# Designing a minibinder against a SnoaL-like protein

The binder covers a face of β-strands and neighbouring loops on its target, a SnoaL-like domain-containing protein from Pseudomonadota. It has 83 residues and meets this surface with two helices and the loop between them. All structures and binding effects here are computed, not measured, and could be mistaken.

Target: MQYQTTLGRDELVDLALNKYFANVDAKNLDAVLDCFHDNAMITVQTAFTTHVGREGIKRMFVDFMESYETIIHRDFTCTIDEKNGRIAASFTAELKDHDGNTILLENTNFWRIRGDKFQEVYIYMSGANPLV

Starting binder: MFKYRRVDPGATEEETRKEAEQLAVALYQLQEMLRDVQASGSATPEEIRNLERMIRRIKNRIRQLVGDEQLEDFLRFMFGLLR

Predicted complex (target, then binder):
């Protein structure tokens, strides 16, 4: 079943890259959570891990933001399906842990948007899942 | 009954199966998106190429996990469940 979004193409790009990823990188938890519906979910496909609801997603982001000194998402390529509220993106996730080790992941995200917020997020990762 | 390859030394066969199945879900969703954006004409040629690249990358990972010989049968099985 496809969702309906109230957002146009530029607004969908803004939602995924700016409201979401830029705020993840800035560790702005409240802004990140505002991108999700109360009953949204995130599934990390490559790790068979699902975070259910805004509460589960919040727990995940608190852990993630505490676990890494630096979080950078960069080098995005996006495809937008505004008619059906879908975004697909590939990008590099660059993480530095508190010991100074750098982790690079080449990820793909698939978002399903209902209205102006994420309903479902699916993440494919090239390495070990930091979203535990 | 599919046989899964040990690609990651620490991964169990069950973990490998689950990864392959979850990637098949991702592949199904991205292929559906590709069909829809092509039919509507809403995506640019660059966006189509980007989506095709994502699809190819995921399919290649599934191929690593299930092997060339089983790939088509595995995807047919999974897509039948998702339809």
């Amino acid at each position: 079943m496809q969702y309906q979004t109230t957002l146009g193409r530029d607004e969908l790009v803004d939602l995924a890259l700016n409201k979401y990823f830029a705020n993840v990188d800035a560790k702005n938890l409240d802004a990140v959570l505002d991108c999700f519906h109360d009953n949204a979910m995130i599934t990390v496909q490559t790790a068979f891990t699902t975070h259910v609801g805004r509460e589960g997603i919040k727990r995940m982001f608190v852990d993630f933001m505490e676990s890494y000194e630096t979080i950078i998402h960069r080098d995005f390529t996006c495809t937008i399906d505004e008619k059906n509220g879908r975004i697909a993106a590939s990008f590099t996730a660059e993480l530095k842990d508190h010991d100074g080790n750098t982790i690079l992941l080449e990820n793909t995200n698939f978002w399903r948007i209902r209205g102006d917020k994420f309903q479902e997020v699916y993440i494919y990762m090239s390495g070990a899942n930091p979203l535990v | 009954m599919f046989k899964y390859r040990r690609v990651d030394p620490g991964a169990t066969e069950e973990e490998t199966r689950k990864e392959a199945e979850q990637l098949a879900v991702a592949l199904y969703q991205l292929q559906e998106m590709l069909r829809d954006v092509q039919a509507s004409g809403s995506a640019t040629p660059e966006e189509i190429r980007n989506l095709e690249r994502m699809i190819r990358r995921i399919k290649n990972r599934i191929r690593q996990l299930v092997g060339d010989e089983q790939l088509e049968d595995f995807l047919r099985f999974m897509f039948g469940l998702l339809r």

Each trial mutates the reference, the best design so far, which is initially the starting binder. Mutations are always in the binder.

## Trial 1

Q: I58, in helix 2, only grazes the target's Y124. Is predicted binding diminished in the I58→T variant?

A: Yes, diminished. Threonine hydrogen-bonds to Y124, but this apparently does not repay the loss of a larger, nonpolar side chain in this design. The starting binder remains the reference.

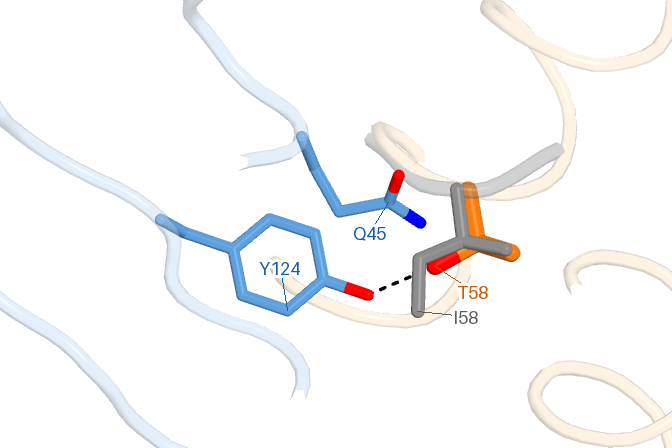
I58→T near the target's Q45 and Y124, with the old side chain gray, the new one orange and target residues blue. In every panel, a dashed line is a polar contact in that particular model; the description keeps to bonds found in a majority of the models.

## Trial 2

Q: M33, in helix 1, lies against the target's T79, I80, D81, R86, I87, A88 and F110. Quick question: does M33→H make the binder bind better?

A: No, it is predicted to bind far worse. Histidine hydrogen-bonds to T79 but loses I87 and A88, and the binder's E47 loses its salt bridge to the target's R9. A polar ring probably suits this partly nonpolar patch poorly. The mutation is dropped.

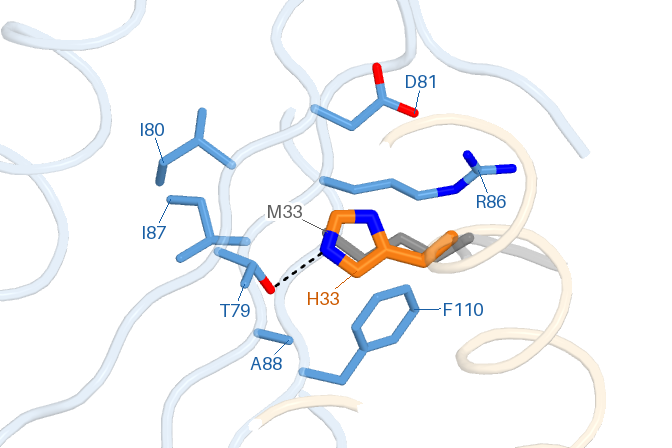
M33→H among the target's T79, R86, I87, A88 and F110.

## Trial 3

Q: R57, in helix 2, rests against the target's E106 and hydrogen-bonds to its backbone and to T108. Predict the consequence of R57→L for target engagement.

A: Probably much weaker engagement. Leucine makes no lasting contact, presumably because it lacks arginine's reach and hydrogen-bond donors. R57 stays.

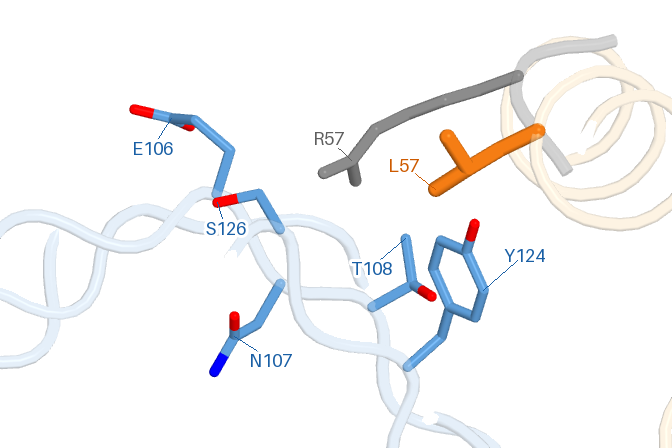
R57→L near the target's E106 and T108.

## Trial 4

Q: In helix 1, Q22 touches the target's Q45 and F48, and M33 covers the patch around its A88. L51, in helix 2, touches the target's T79. Would swapping the reference for Q22→S + M33→F + L51→A improve our hit?

A: Yes, a predicted improvement, and this becomes the reference. S22 hydrogen-bonds to the target's T46, F33 covers much of methionine's patch, and A51 makes a backbone hydrogen bond to T79. The binder shifts, bringing helix 1 against the target's Y124, S126 and G127. Smaller side chains may let it settle closer, but no single mutation can take the credit.

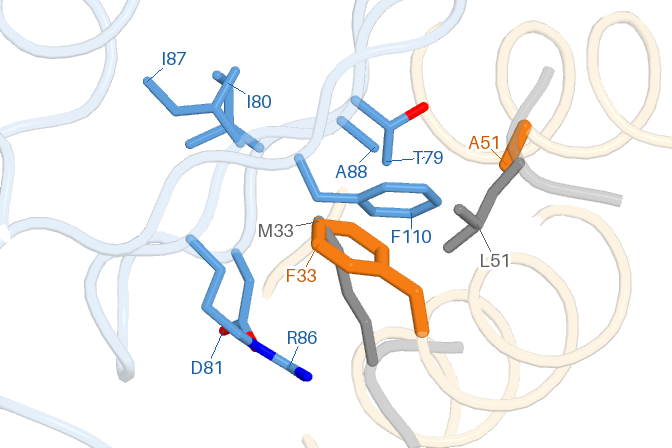
M33→F and L51→A with the target's T79, R86, I87 and A88.

## Trial 5

Q: F33 contacts the target's T79, D81, R86, I87 and A88. N50, in helix 2, touches the target's T77 and hydrogen-bonds to the backbone of C78. Would you expect F33→M + N50→I to destabilise the complex?

A: Yes, it is likely to be greatly destabilised. Methionine misses I87, and isoleucine, whose side chain cannot hydrogen-bond, keeps only T77. The binder moves, and its E19 loses the target's S126 and G127. Either mutation could be responsible, and neither is kept.

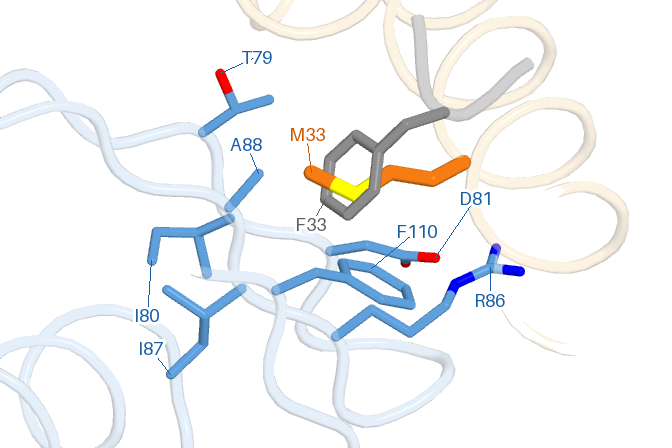
F33→M beside the target's T79, R86, I87 and A88.

## Trial 6

Q: In helix 2, E47 forms a salt bridge with the target's R9 and hydrogen-bonds to T79 and I80. N50 contacts the target's T77 and C78, while R53 brushes T77. Report the expected binding outcome of E47→T + N50→F + R53→L.

A: Likely severely impaired relative to the reference, which stands. The variant cannot be placed reliably on the target, so its contacts are unknown. Removing so much charge and hydrogen bonding at once is a plausible cause.

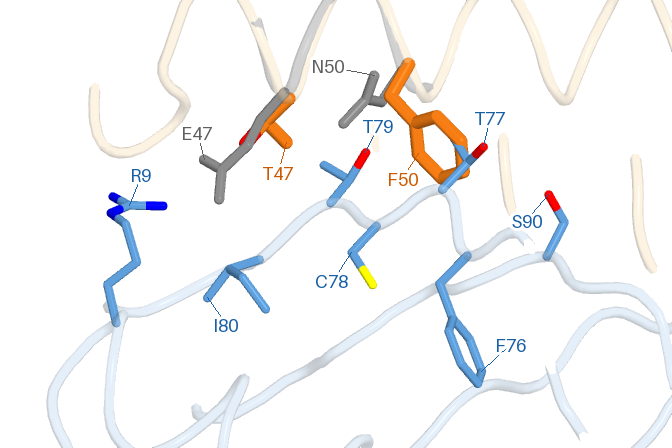
N50→F and E47→T, laid onto the earlier design's pose, near the target's R9, T77, C78 and T79.

## Trial 7

Q: Q29, in helix 1, touches the target's F110 and hydrogen-bonds to Y124. E47 engages the target's R9, T79 and I80. Is predicted binding diminished in the Q29→E + E47→D variant?

A: No, it is enhanced, giving a new reference. E29 keeps only F110, while D47 retains the R9 salt bridge and the backbone hydrogen bond to T79. The binder's R57 gains a hydrogen bond to the backbone of the target's D75. The shorter acid may seat helix 2 better, though the contacts do not clearly explain the gain or separate the two mutations.

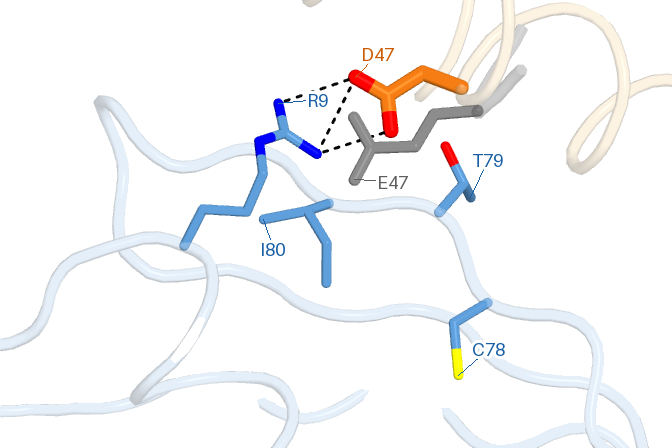
E47→D with the target's R9, T79 and I80.

## Trial 8

Q: S22, in helix 1, touches the target's T46 and hydrogen-bonds to the backbone of Q45. Does S22→N make the binder bind better?

A: Yes, predicted binding goes up, and this variant becomes the reference. Asparagine keeps T46 and hydrogen-bonds to the backbone of the target's M125 and S126. Its amide seems to have the right reach for this loop. Helix 1 also gains contacts, with L23 meeting the target's S126, E29 meeting Y124 and F33 meeting F110.

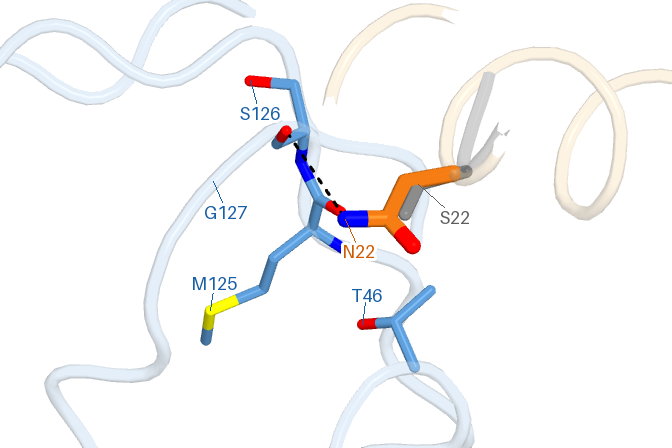
S22→N beside the target's T46, M125 and S126.

## Trial 9

Q: E29 rests on the target's F110 and Y124, F33 on its T79, I80, R86, A88 and F110, and D47 pairs with its R9. Predict the consequence of E29→N + F33→L + D47→E.

A: Probably much weaker engagement, so the reference is unchanged. N29 hydrogen-bonds to Y124 and E47 keeps the salt bridge, but L33 reaches only T79 and R86. The binder's N22 also loses its bond to the target's M125. Poorer filling at position 33 is a reasonable suspect, though it is not isolated here.

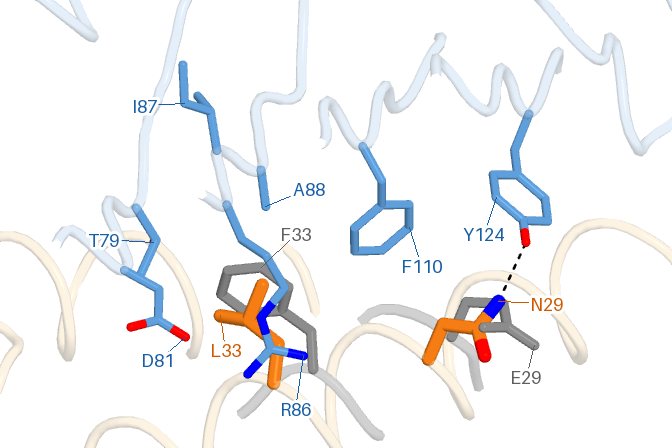
F33→L and E29→N with the target's T79, R86, A88, F110 and Y124.

## Trial 10

Q: N22 hydrogen-bonds to the backbone of the target's M125 and S126, and D47 pairs with its R9. Would swapping the reference for N22→F + D47→A improve our hit?

A: No, a large predicted setback, and both are discarded. F22 touches the target's Q45, T46, F48 and Y124 but cannot replace the amide's hydrogen bonds. A47 keeps the backbone bond to T79 without the salt bridge. The new nonpolar contact apparently cannot offset these polar losses.

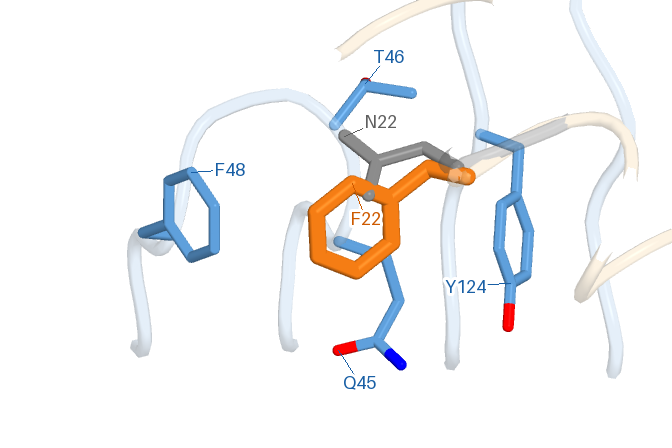
N22→F among the target's Q45, T46, F48 and Y124.

## Trial 11

Q: M54, in helix 2, spans the target's T77, C78, T79, A88, A89 and S90. Would you expect M54→L to destabilise the complex?

A: Yes, it is likely to be greatly destabilised. Leucine loses only C78, so the contacts explain little of the drop. Flexible, unbranched methionine may fit these strands more snugly than branched leucine. M54 stays.

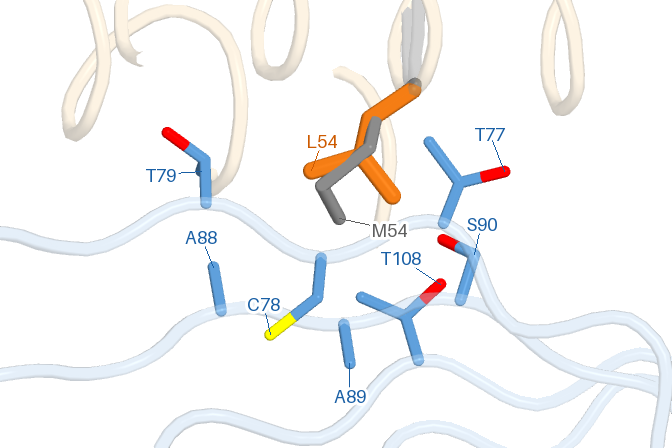
M54→L over the target's T77, C78, T79, A88 and S90.

## Trial 12

Q: E29 lies against the target's F110 and Y124, and R53 touches its T77. Report the expected binding outcome of E29→P + R53→G.

A: Likely comparable to the reference, which is retained. Proline still meets both aromatic rings, while glycine has no stable contact. This suggests that neither original charge is essential, although proline and glycine are generally unfavourable within helices.

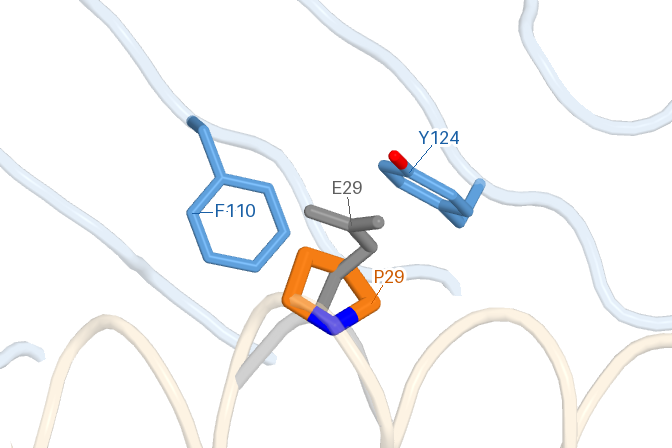
E29→P beside the target's F110 and Y124.

## Trial 13

Q: F33 sits against the target's T79, I80, R86, A88 and F110. Is predicted binding diminished in the F33→A variant?

A: Yes, sharply. Alanine only skims F110 and leaves the rest of the patch uncovered. This lone mutation suggests that bulk at position 33 matters, and F33 stays.

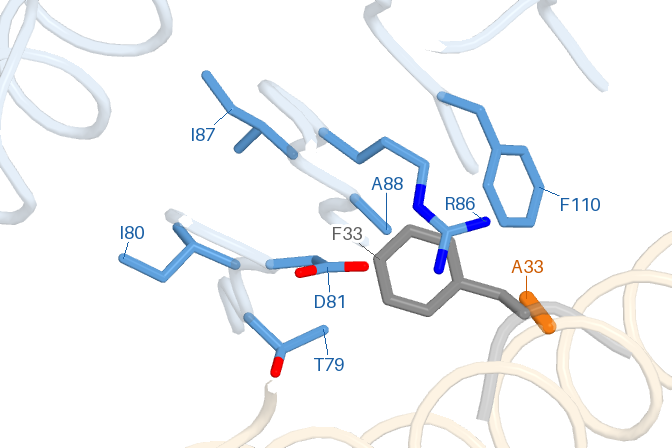
F33→A facing the target's T79, I80, R86, A88 and F110.

## Trial 14

Q: S42, in the binder's loop, hydrogen-bonds to the target's D81 and touches K83. D47 pairs with the target's R9, and A51 touches its T79. Does S42→N + D47→E + A51→L make the binder bind better?

A: No, it is predicted to bind far worse, and none is kept. N42 merely brushes R9, while E47 and L51 retain their partners. The binder shifts, and its N22 loses the target's T46 and M125. Longer side chains beside T79 may push the binder out of place, but the lost D81 bond could also matter.

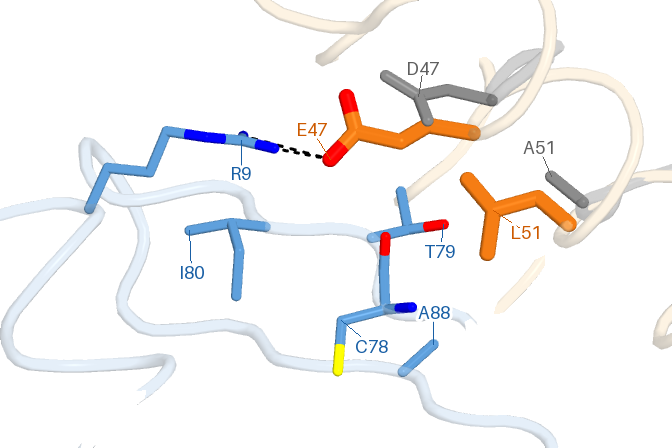
D47→E and A51→L near the target's R9, T79 and A88.

## Trial 15

Q: N22 binds the backbone of the target's M125 and S126, and F33 covers the patch around its A88. Predict the consequence of N22→D + F33→I.

A: Probably weaker engagement, so the reference holds. The binder shifts, leaving D22 in only faint contact with the target's Q45, T46 and Y124, and I33 touching just R86 and F110. Aspartate lacks the amide's hydrogen-bond donor and isoleucine covers less than phenylalanine, so both may contribute.

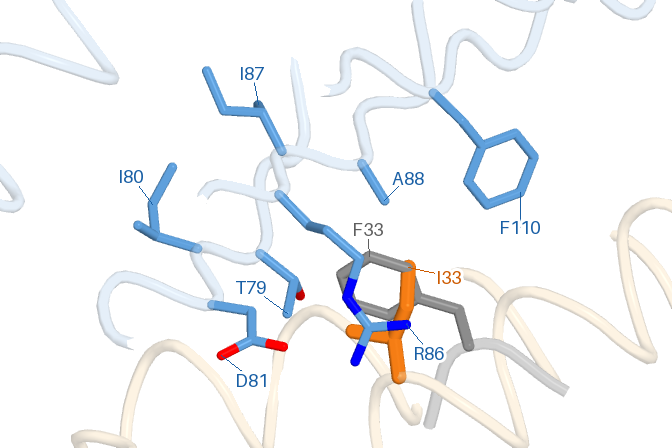
F33→I with the target's T79, R86, A88 and F110.

## Trial 16

Q: M54 spans the target's strands at T77–T79 and A88–S90. R57 forms a salt bridge with the target's E106 and hydrogen-bonds to D75, T77, S90 and T92, while I58 grazes S90 and T108. Would swapping the reference for M54→Q + R57→G + I58→Y improve our hit?

A: No, a predicted setback, and the variant is set aside. Q54 keeps only S90, G57 makes no lasting contact, and Y58 hydrogen-bonds to T108. The tyrosine may soften the losses at 54 and 57, but the effects cannot be separated.

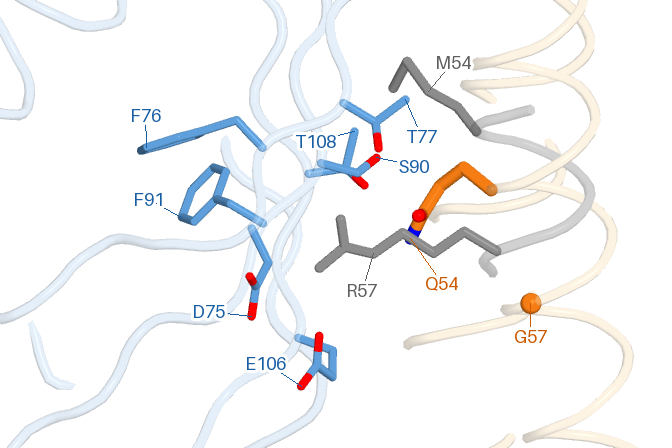
M54→Q and R57→G near the target's D75, T77, S90 and E106.

## Trial 17

Q: I58 makes only light contact with the target's S90 and T108. Would you expect I58→T to destabilise the complex?

A: No, stability likely stays about the same, and the reference is retained. Threonine grazes the same residues. The same mutation was unfavourable in trial 1, where it lay near the target's Y124, so its effect seems to depend on how the binder sits.

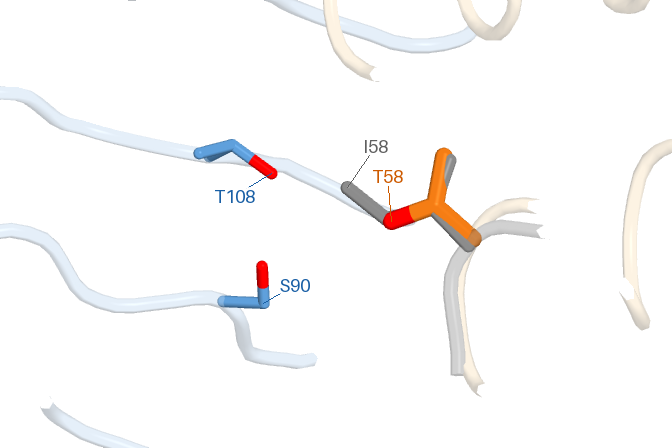
I58→T near the target's S90 and T108.

## The final design

The best design comes from trial 8 and is predicted to bind far better than the start, with a confidently modelled interface. It carries Q22→N + Q29→E + M33→F + E47→D + L51→A.

Final binder: MFKYRRVDPGATEEETRKEAENLAVALYELQEFLRDVQASGSATPEDIRNAERMIRRIKNRIRQLVGDEQLEDFLRFMFGLLR

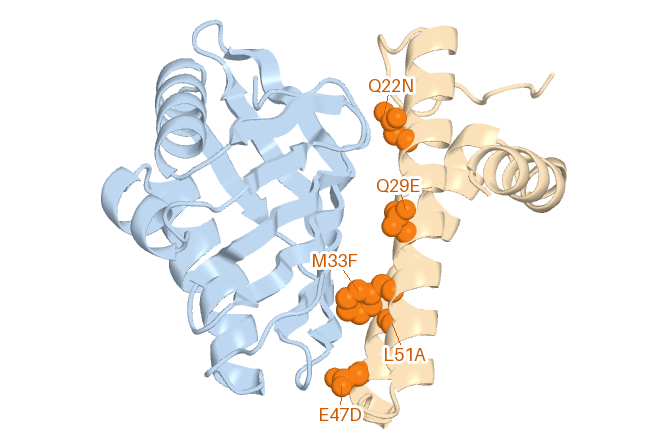
The final complex, with the target pale blue, the binder pale orange and side chains that differ from the start as orange spheres.

## What this target wants

In helix 1, the predictions favour asparagine at 22, bonding to the backbone of the target's M125 and S126. At 33 they favour a large nonpolar side chain, with phenylalanine covering the target's T79, A88 and F110.

In helix 2, they favour methionine at 54 across the target's strands and arginine at 57 reaching its E106 and nearby polar groups. Aspartate at 47, paired with the target's R9, and a small residue at 51 also feature, though both were tested only alongside other mutations. Positions 29, 53 and 58 look more tolerant.

The predictions argue against alanine or histidine at 33 and leucine at 54 or 57. With less certainty, they also discourage losing the amide at 22 or 50, or the acid at 47.